User: The target is a DUF222 domain-containing protein.

Target sequence: MNAMVRPRGGAAIGVLEDLDPVEAAAVLYLRLWCDGAGAQLQVQRDFDRTLGTAHGETALGSLQQLCRLCAEHGRRPLMRHGVGCRCLGADEACFAHFVAAASEPDSEDAILIATLLVRPDLAPCLVDAARTLGLALRRMAIAERRAPTDRLH

Starting minibinder: MKKKLKFKLSPKSKMVFAEMLDTDQKEFIYDVLGDEEEFKEFEKALKALRKGDASDEEEEVIDKFFEKLRKLLIKGLASNKELAEFLKEHFESV

The predicted pose of the binder on its target:
Amino acid sequence: MNAMVRPRGGAAIGVLEDLDPVEAAAVLYLRLWCDGAGAQLQVQRDFDRTLGTAHGETALGSLQQLCRLCAEHGRRPLMRHGVGCRCLGADEACFAHFVAAASEPDSEDAILIATLLVRPDLAPCLVDAARTLGLALRRMAIAERRAPTDRLH
Amino acid sequence: MKKKLKFKLSPKSKMVFAEMLDTDQKEFIYDVLGDEEEFKEFEKALKALRKGDASDEEEEVIDKFFEKLRKLLIKGLASNKELAEFLKEHFESV
């Protein structure tokens, strides 16, 4: 294997502002989840506030499952930027697109992408977790369009 | 109702694949293709796709890879109930 042929998975390939809402949220919560217990508590609070306790717990479990499967059974570690960084890493873009693709009703892309992320026999589990998370993030993105400081008319 | 149209990856998914199928995945690619000439052809097409200047012929090479991969997945994973139900909803004409 020769990493010199392509940029490292952490290489900046864009900015978060250019992602669609589900993709941007996927990157944010991946970064928070990987920052440790305090940040994970923030994820839980965000999910509970927007989705309610039952759906929030389901979304949280799906994020945890995704991260666990990729860490324990992934082909390589996924690199990420810090929570406050506006840069989008290559691995983060892949993760975000995978989550968004898995949540689309007609998308067939997710299962193929999953076989690149983890062992093929785990791909269905990974897609299921990504679909659950992606649908939850879509609901959250819709709720977030109503900015707290803006008046809606 | 079943989906019977030819499967094609979205342009965004192809780019994700191009980034993920780098040198770290050579053995996987070779296992899907099984042919040294197809492997070399695929590597060339993948590099062109990354540069944003893949020809129609190079796009077809990439599409053929994904068709082979999908067929292997359907054959190898068909016993998985969740995957089988997912595939039936999206790949009835296979």

Expert: All structures and binding effects here are computed estimates that would need confirming by experiment.

User: What does E19Q+L83N+E92K do?

Expert: It brings a predicted gain and becomes the best design so far. In the binder's first helix, Gln19 gives up glutamate's salt bridge to target Arg6. Asn83 loosens leucine's contact with target Ile111 and Pro124, but binder Leu73 and Leu77 pick those residues up. Lys92 grazes target Glu108, a plausible charge match. No single mutation can take the credit.

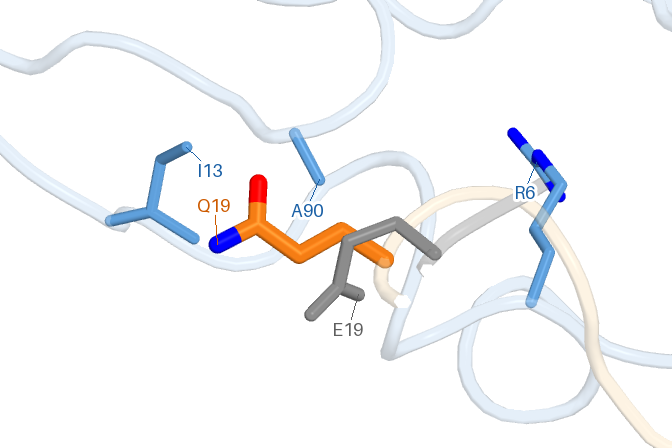
E19Q near target Arg6, Ile13 and Ala90, with the old side chain gray, the new one orange and target residues blue. Throughout, dashed lines are the polar contacts of just the one model drawn; the discussion ignores those that don't recur across predictions.

User: What about G76E+F86W?

Expert: The modelled interface improves, so both carry forward. In the binder's fifth helix, Trp86 keeps phenylalanine's contacts with target Ile111, Pro124 and Val127 and adds a hydrogen bond to Asp128. A large ring with a donor seems suited to this greasy patch with an acidic edge. Glu76 also reaches target Pro120, which glycine did not.

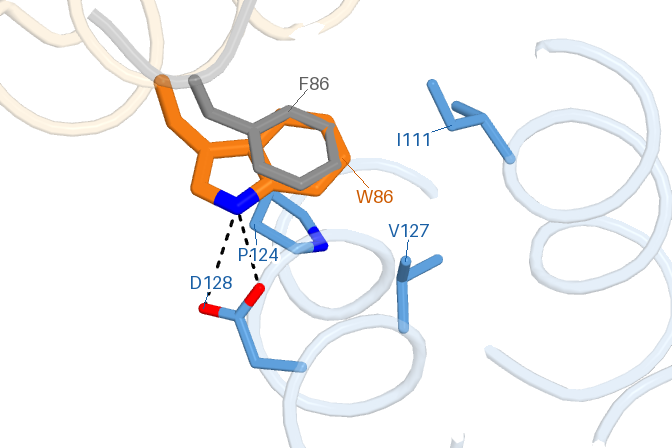
F86W with target Ile111, Pro124, Val127 and Asp128.

User: And D24R+N83H?

Expert: Predicted binding is about the same, and neither is kept. Binder His83 hydrogen-bonds to the backbone of target Asp121, while Arg24, in a loop, brings positive charge against target Arg76. The effects may cancel.

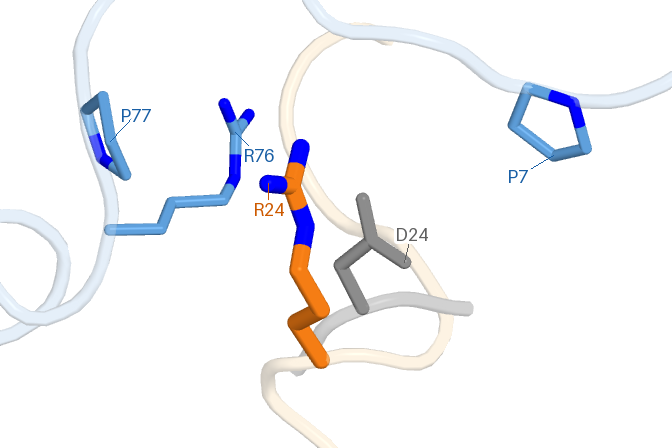
D24R with target Pro7, Arg76 and Pro77.

User: How does T23E+L77R fare?

Expert: This variant is predicted to bind more weakly and is dropped. Binder position 23 makes no steady contact either way. In the fourth helix, Arg77 loses leucine's contact with target Pro124, and binder Leu73 and Glu76 leave target Pro120. That lost nonpolar contact may outweigh a new salt bridge from binder Asp22 to target Arg76.

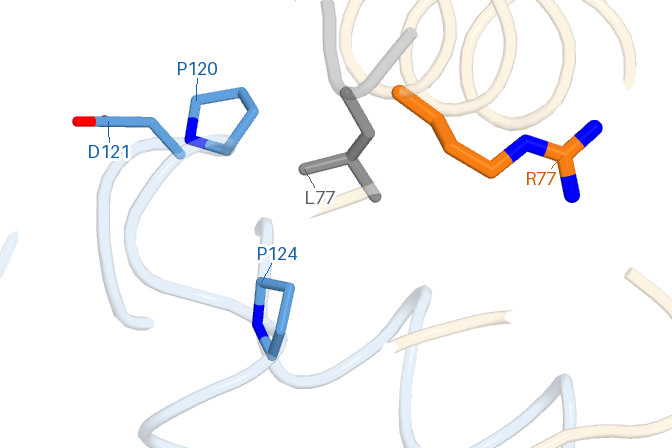
L77R with target Pro120, Asp121 and Pro124.

User: What happens with H90L+F91Y?

Expert: The prediction hardly moves, so the best design so far stands. Binder position 90 stays peripheral. Tyr91 trades phenylalanine's packing against target Glu108 and Ile111 for a hydrogen bond to Glu108, apparently an even exchange.

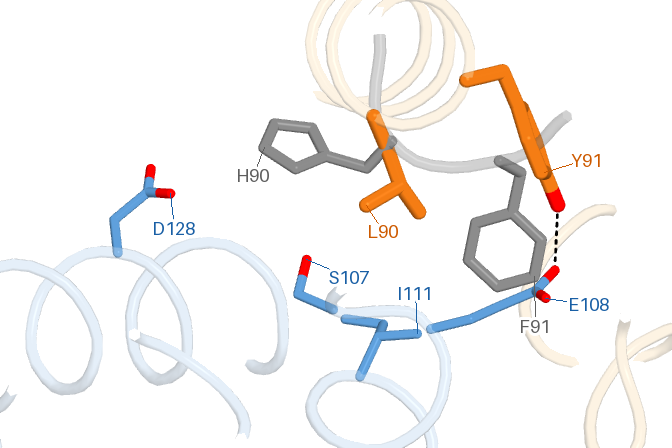
H90L+F91Y with target Ser107, Glu108, Ile111 and Asp128.

User: And L69E+E76D?

Expert: The modelled interface is essentially unchanged, and the pair is left out. Binder Glu69 still lies against target Leu112 and adds a hydrogen bond to Thr115, while the shorter Asp76 only brushes target Pro120.

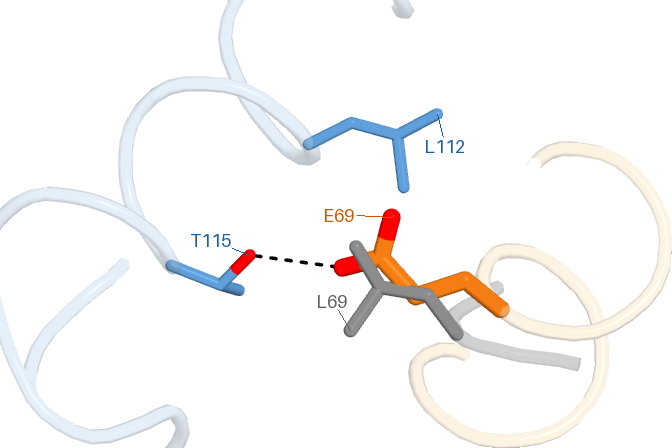
L69E with target Leu112 and Thr115.

User: What does S13T+Q25I do?

Expert: It is predicted to bind more tightly and becomes the best design so far. In the binder's first helix, Thr13 preserves serine's hydrogen bonds to target His97 and Asp109 and, with an extra methyl group, reaches Ile113. In the second helix, Ile25 settles against target Leu116, which glutamine only skimmed. Both add nonpolar contact, a likely reason, although binder Ser10 loses a hydrogen bond to target Asp109.

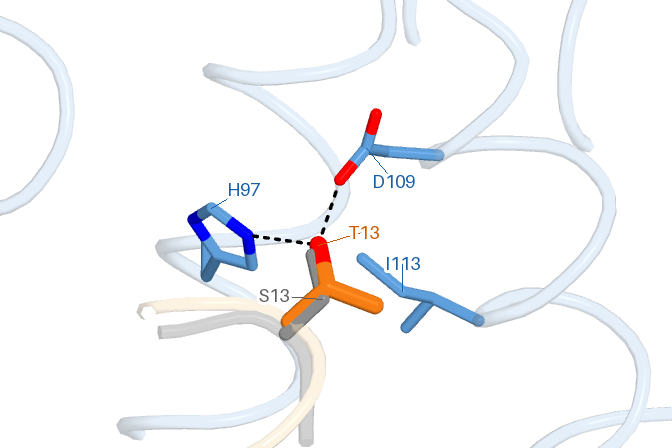
S13T with target His97, Asp109 and Ile113.

User: How about K12Y+F28S?

Expert: The result is a large predicted loss, and the variant is discarded. Binder Tyr12 replaces lysine's salt bridge to target Glu23 with a hydrogen bond. In the second helix, Ser28 still touches target Arg75 but loses phenylalanine's contacts with Thr115 and Leu116. Either the missing charge or the missing ring could be responsible.

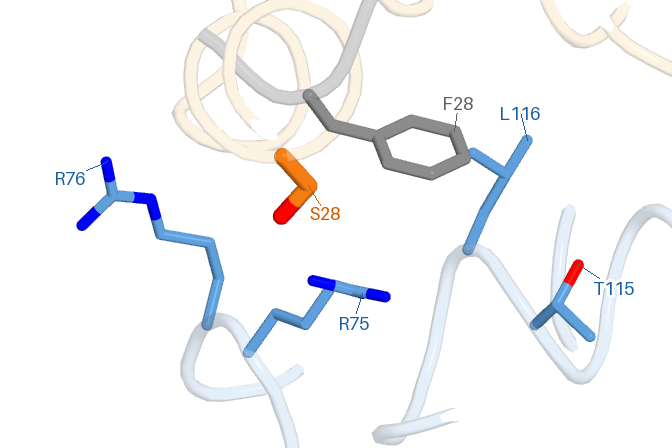
F28S with target Arg75, Arg76, Thr115 and Leu116.

User: And V16Y+F28V+L73H?

Expert: The modelled interface deteriorates sharply, so none is kept. Binder Tyr16 loses valine's contact with target Cys94 and reaches Ile13 and Ala93 instead. Val28 scarcely reaches target Arg75 and Leu116. His73 hydrogen-bonds to target Thr115 but abandons Ile111 and Pro120. Both smaller replacements for Phe28 accompany large losses, suggesting its bulk matters, though neither is tested alone.

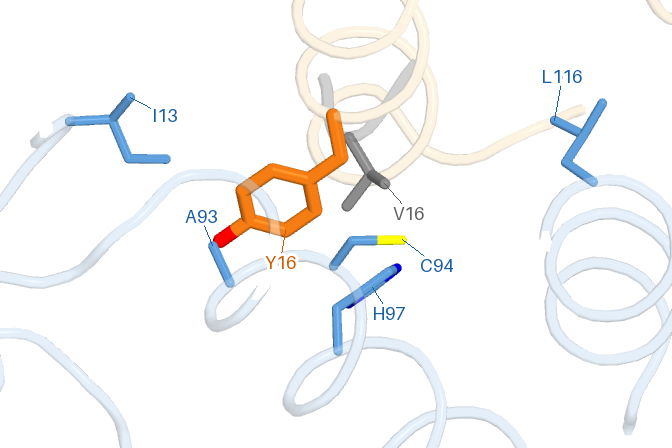
V16Y with target Ile13, Ala93, Cys94, His97 and Leu116.

User: What comes of L77G+K92R?

Expert: Binding is predicted to weaken, and the pair is set aside. Near the binder's end, Arg92 keeps lysine's salt bridge to target Asp106 and adds a backbone hydrogen bond to Glu108. Gly77 is the likelier cause, since it loses leucine's contact with target Pro124, and glycine tends to destabilize helices.

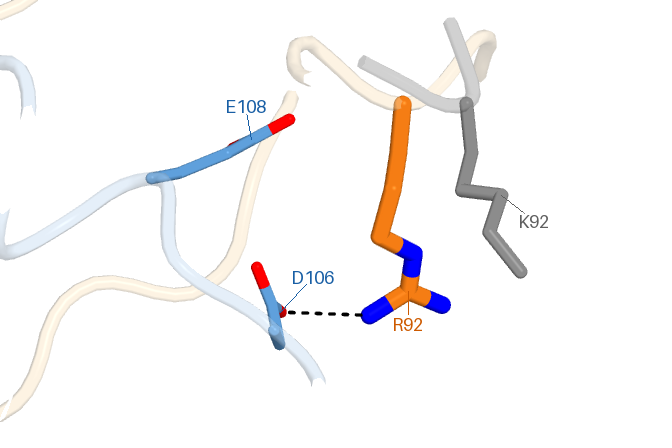
K92R with target Asp106 and Glu108.

User: What about T13S+L77K?

Expert: It is predicted to bind much more weakly and is not adopted. Binder Ser13 touches the same target residues as threonine. Lys77 hydrogen-bonds to the backbone of target Pro120 but leaves Pro124, and binder Leu73 loses target Ile111. Every replacement of Leu77 forfeits the Pro124 contact and accompanies a loss, though the serine may contribute here.

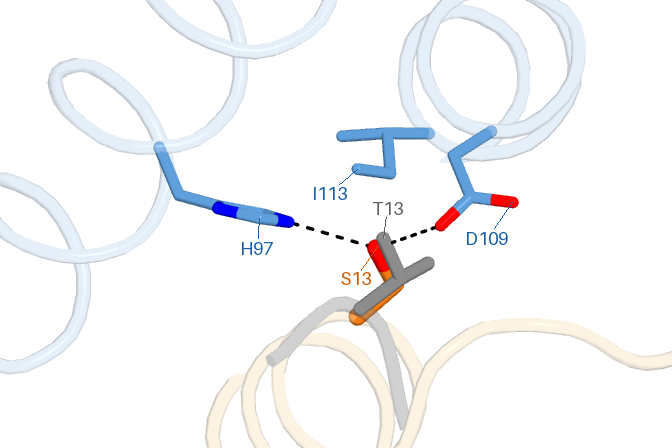
T13S with target His97, Asp109 and Ile113.

User: And L9G+T23S?

Expert: This gives a predicted loss, so the best design so far stays. Binder loop position 9 only grazes target Asp109 and Leu112 with either residue, while Ser23 makes firmer contact with target Arg8. The contacts don't explain the outcome.

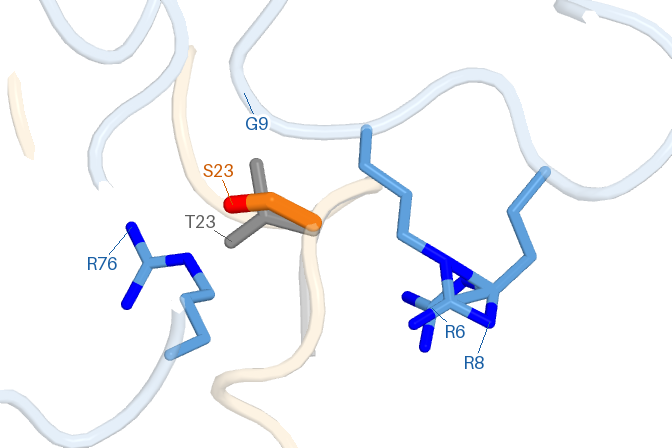
T23S with target Arg6, Arg8, Gly9 and Arg76.

User: How does L72Y+F91L turn out?

Expert: The modelled interface improves, making this the best design so far. Binder Tyr72 brushes target Pro120, where leucine had no steady contact. Leu91 stays against target Glu108 but loses Ile111. Elsewhere, binder Met20 gains target Leu116 and Phe28 gains Pro120, so the benefit may be indirect.

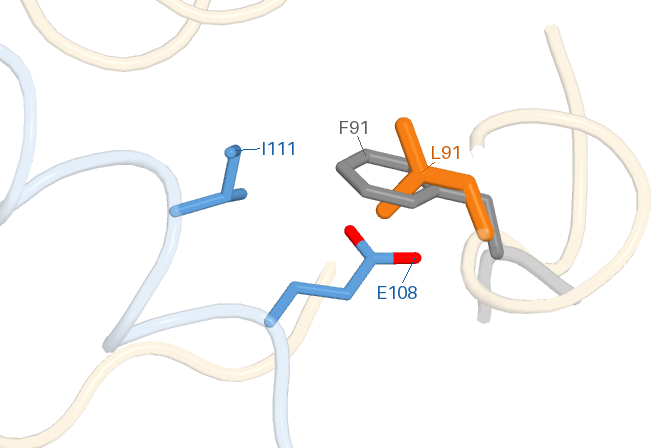
F91L with target Glu108 and Ile111.

User: What does L9P+H90N do?

Expert: There is no real predicted change, and neither carries forward. Binder Pro9 stays as loosely engaged as leucine. Asn90 forms a hydrogen bond to target Arg131, without evident benefit.

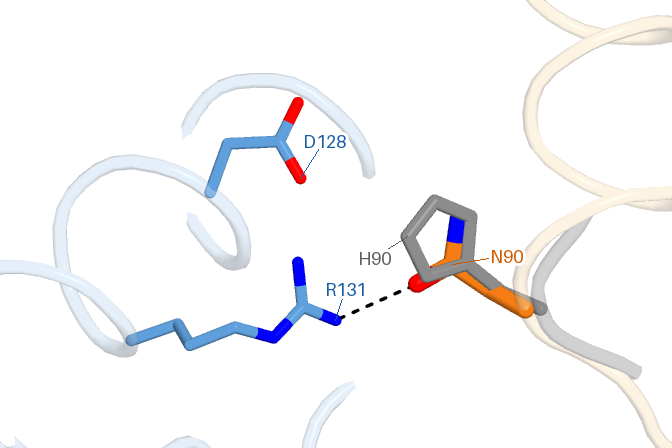
H90N with target Asp128 and Arg131.

User: And L9P+K14L+F66L?

Expert: A large predicted loss rules this variant out. Binder Pro9 now rests against target Leu112, position 14 has no steady contact before or after, and Leu66 skims Leu112 as phenylalanine did. Binder Met20 loses target Ala90, but the contacts hardly explain such a drop. Since Pro9 is tolerated alongside H90N, the other mutations are more suspect, perhaps through the binder's own fold.

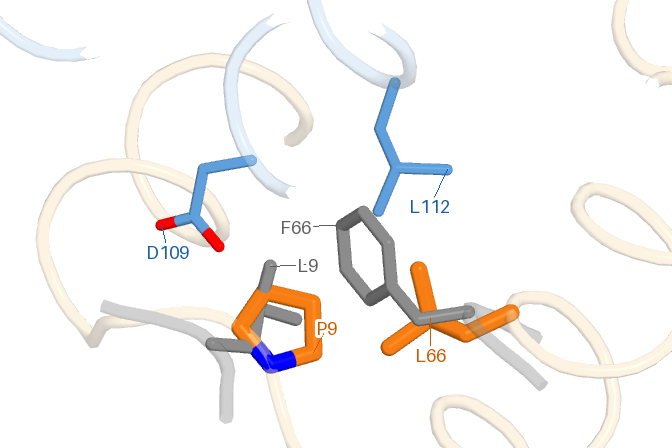
L9P+F66L with target Asp109 and Leu112.

User: Which design is best overall?

Expert: The one carrying S13T+E19Q+Q25I+L72Y+G76E+L83N+F86W+F91L+E92K. It is predicted to bind far more tightly than the start, with a confidently modelled interface.

Final sequence: MKKKLKFKLSPKTKMVFAQMLDTDIKEFIYDVLGDEEEFKEFEKALKALRKGDASDEEEEVIDKFFEKLRKYLIKELASNKENAEWLKEHLKSV

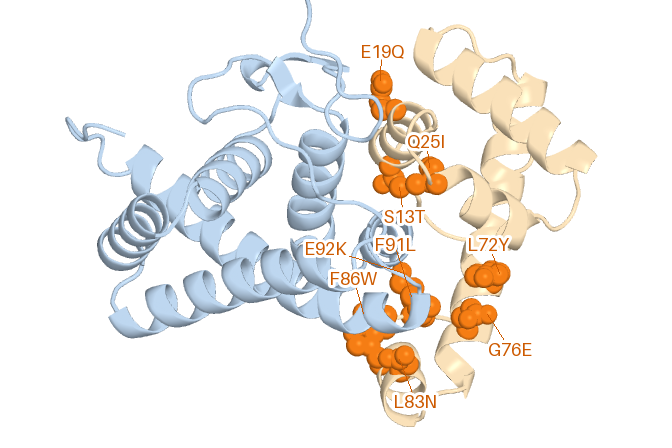
The final complex, with the target pale blue, the binder pale orange and side chains that differ from the start as orange spheres.

User: What does this target want from a binder?

Expert: The predictions favor broad nonpolar coverage of target Ile111, Leu112, Thr115, Leu116, Pro120 and Pro124. Binder Phe17, Met20, Ile25, Phe28, Leu73 and Leu77 supply much of it, with Val16 against target Cys94. Position 86 appears to suit tryptophan, which covers nonpolar surface while hydrogen-bonding to target Asp128.

Around that patch, they favor matched polar groups: binder Lys12 with target Glu23, Thr13 with target His97 and Asp109, Arg70 with target Glu108, and Asn83 with the backbone of target Asp121.

They disfavor shrinking binder Phe28 or putting a charged residue or glycine at 77, and more tentatively, altering Lys12, Val16, Leu73, Lys14 or Phe66. Mutations always come in groups here, so these assignments are inferences. Added hydrogen bonds at binder positions 69, 90 and 91 bring no net predicted gain, so the predictions favor keeping the nonpolar contacts intact first.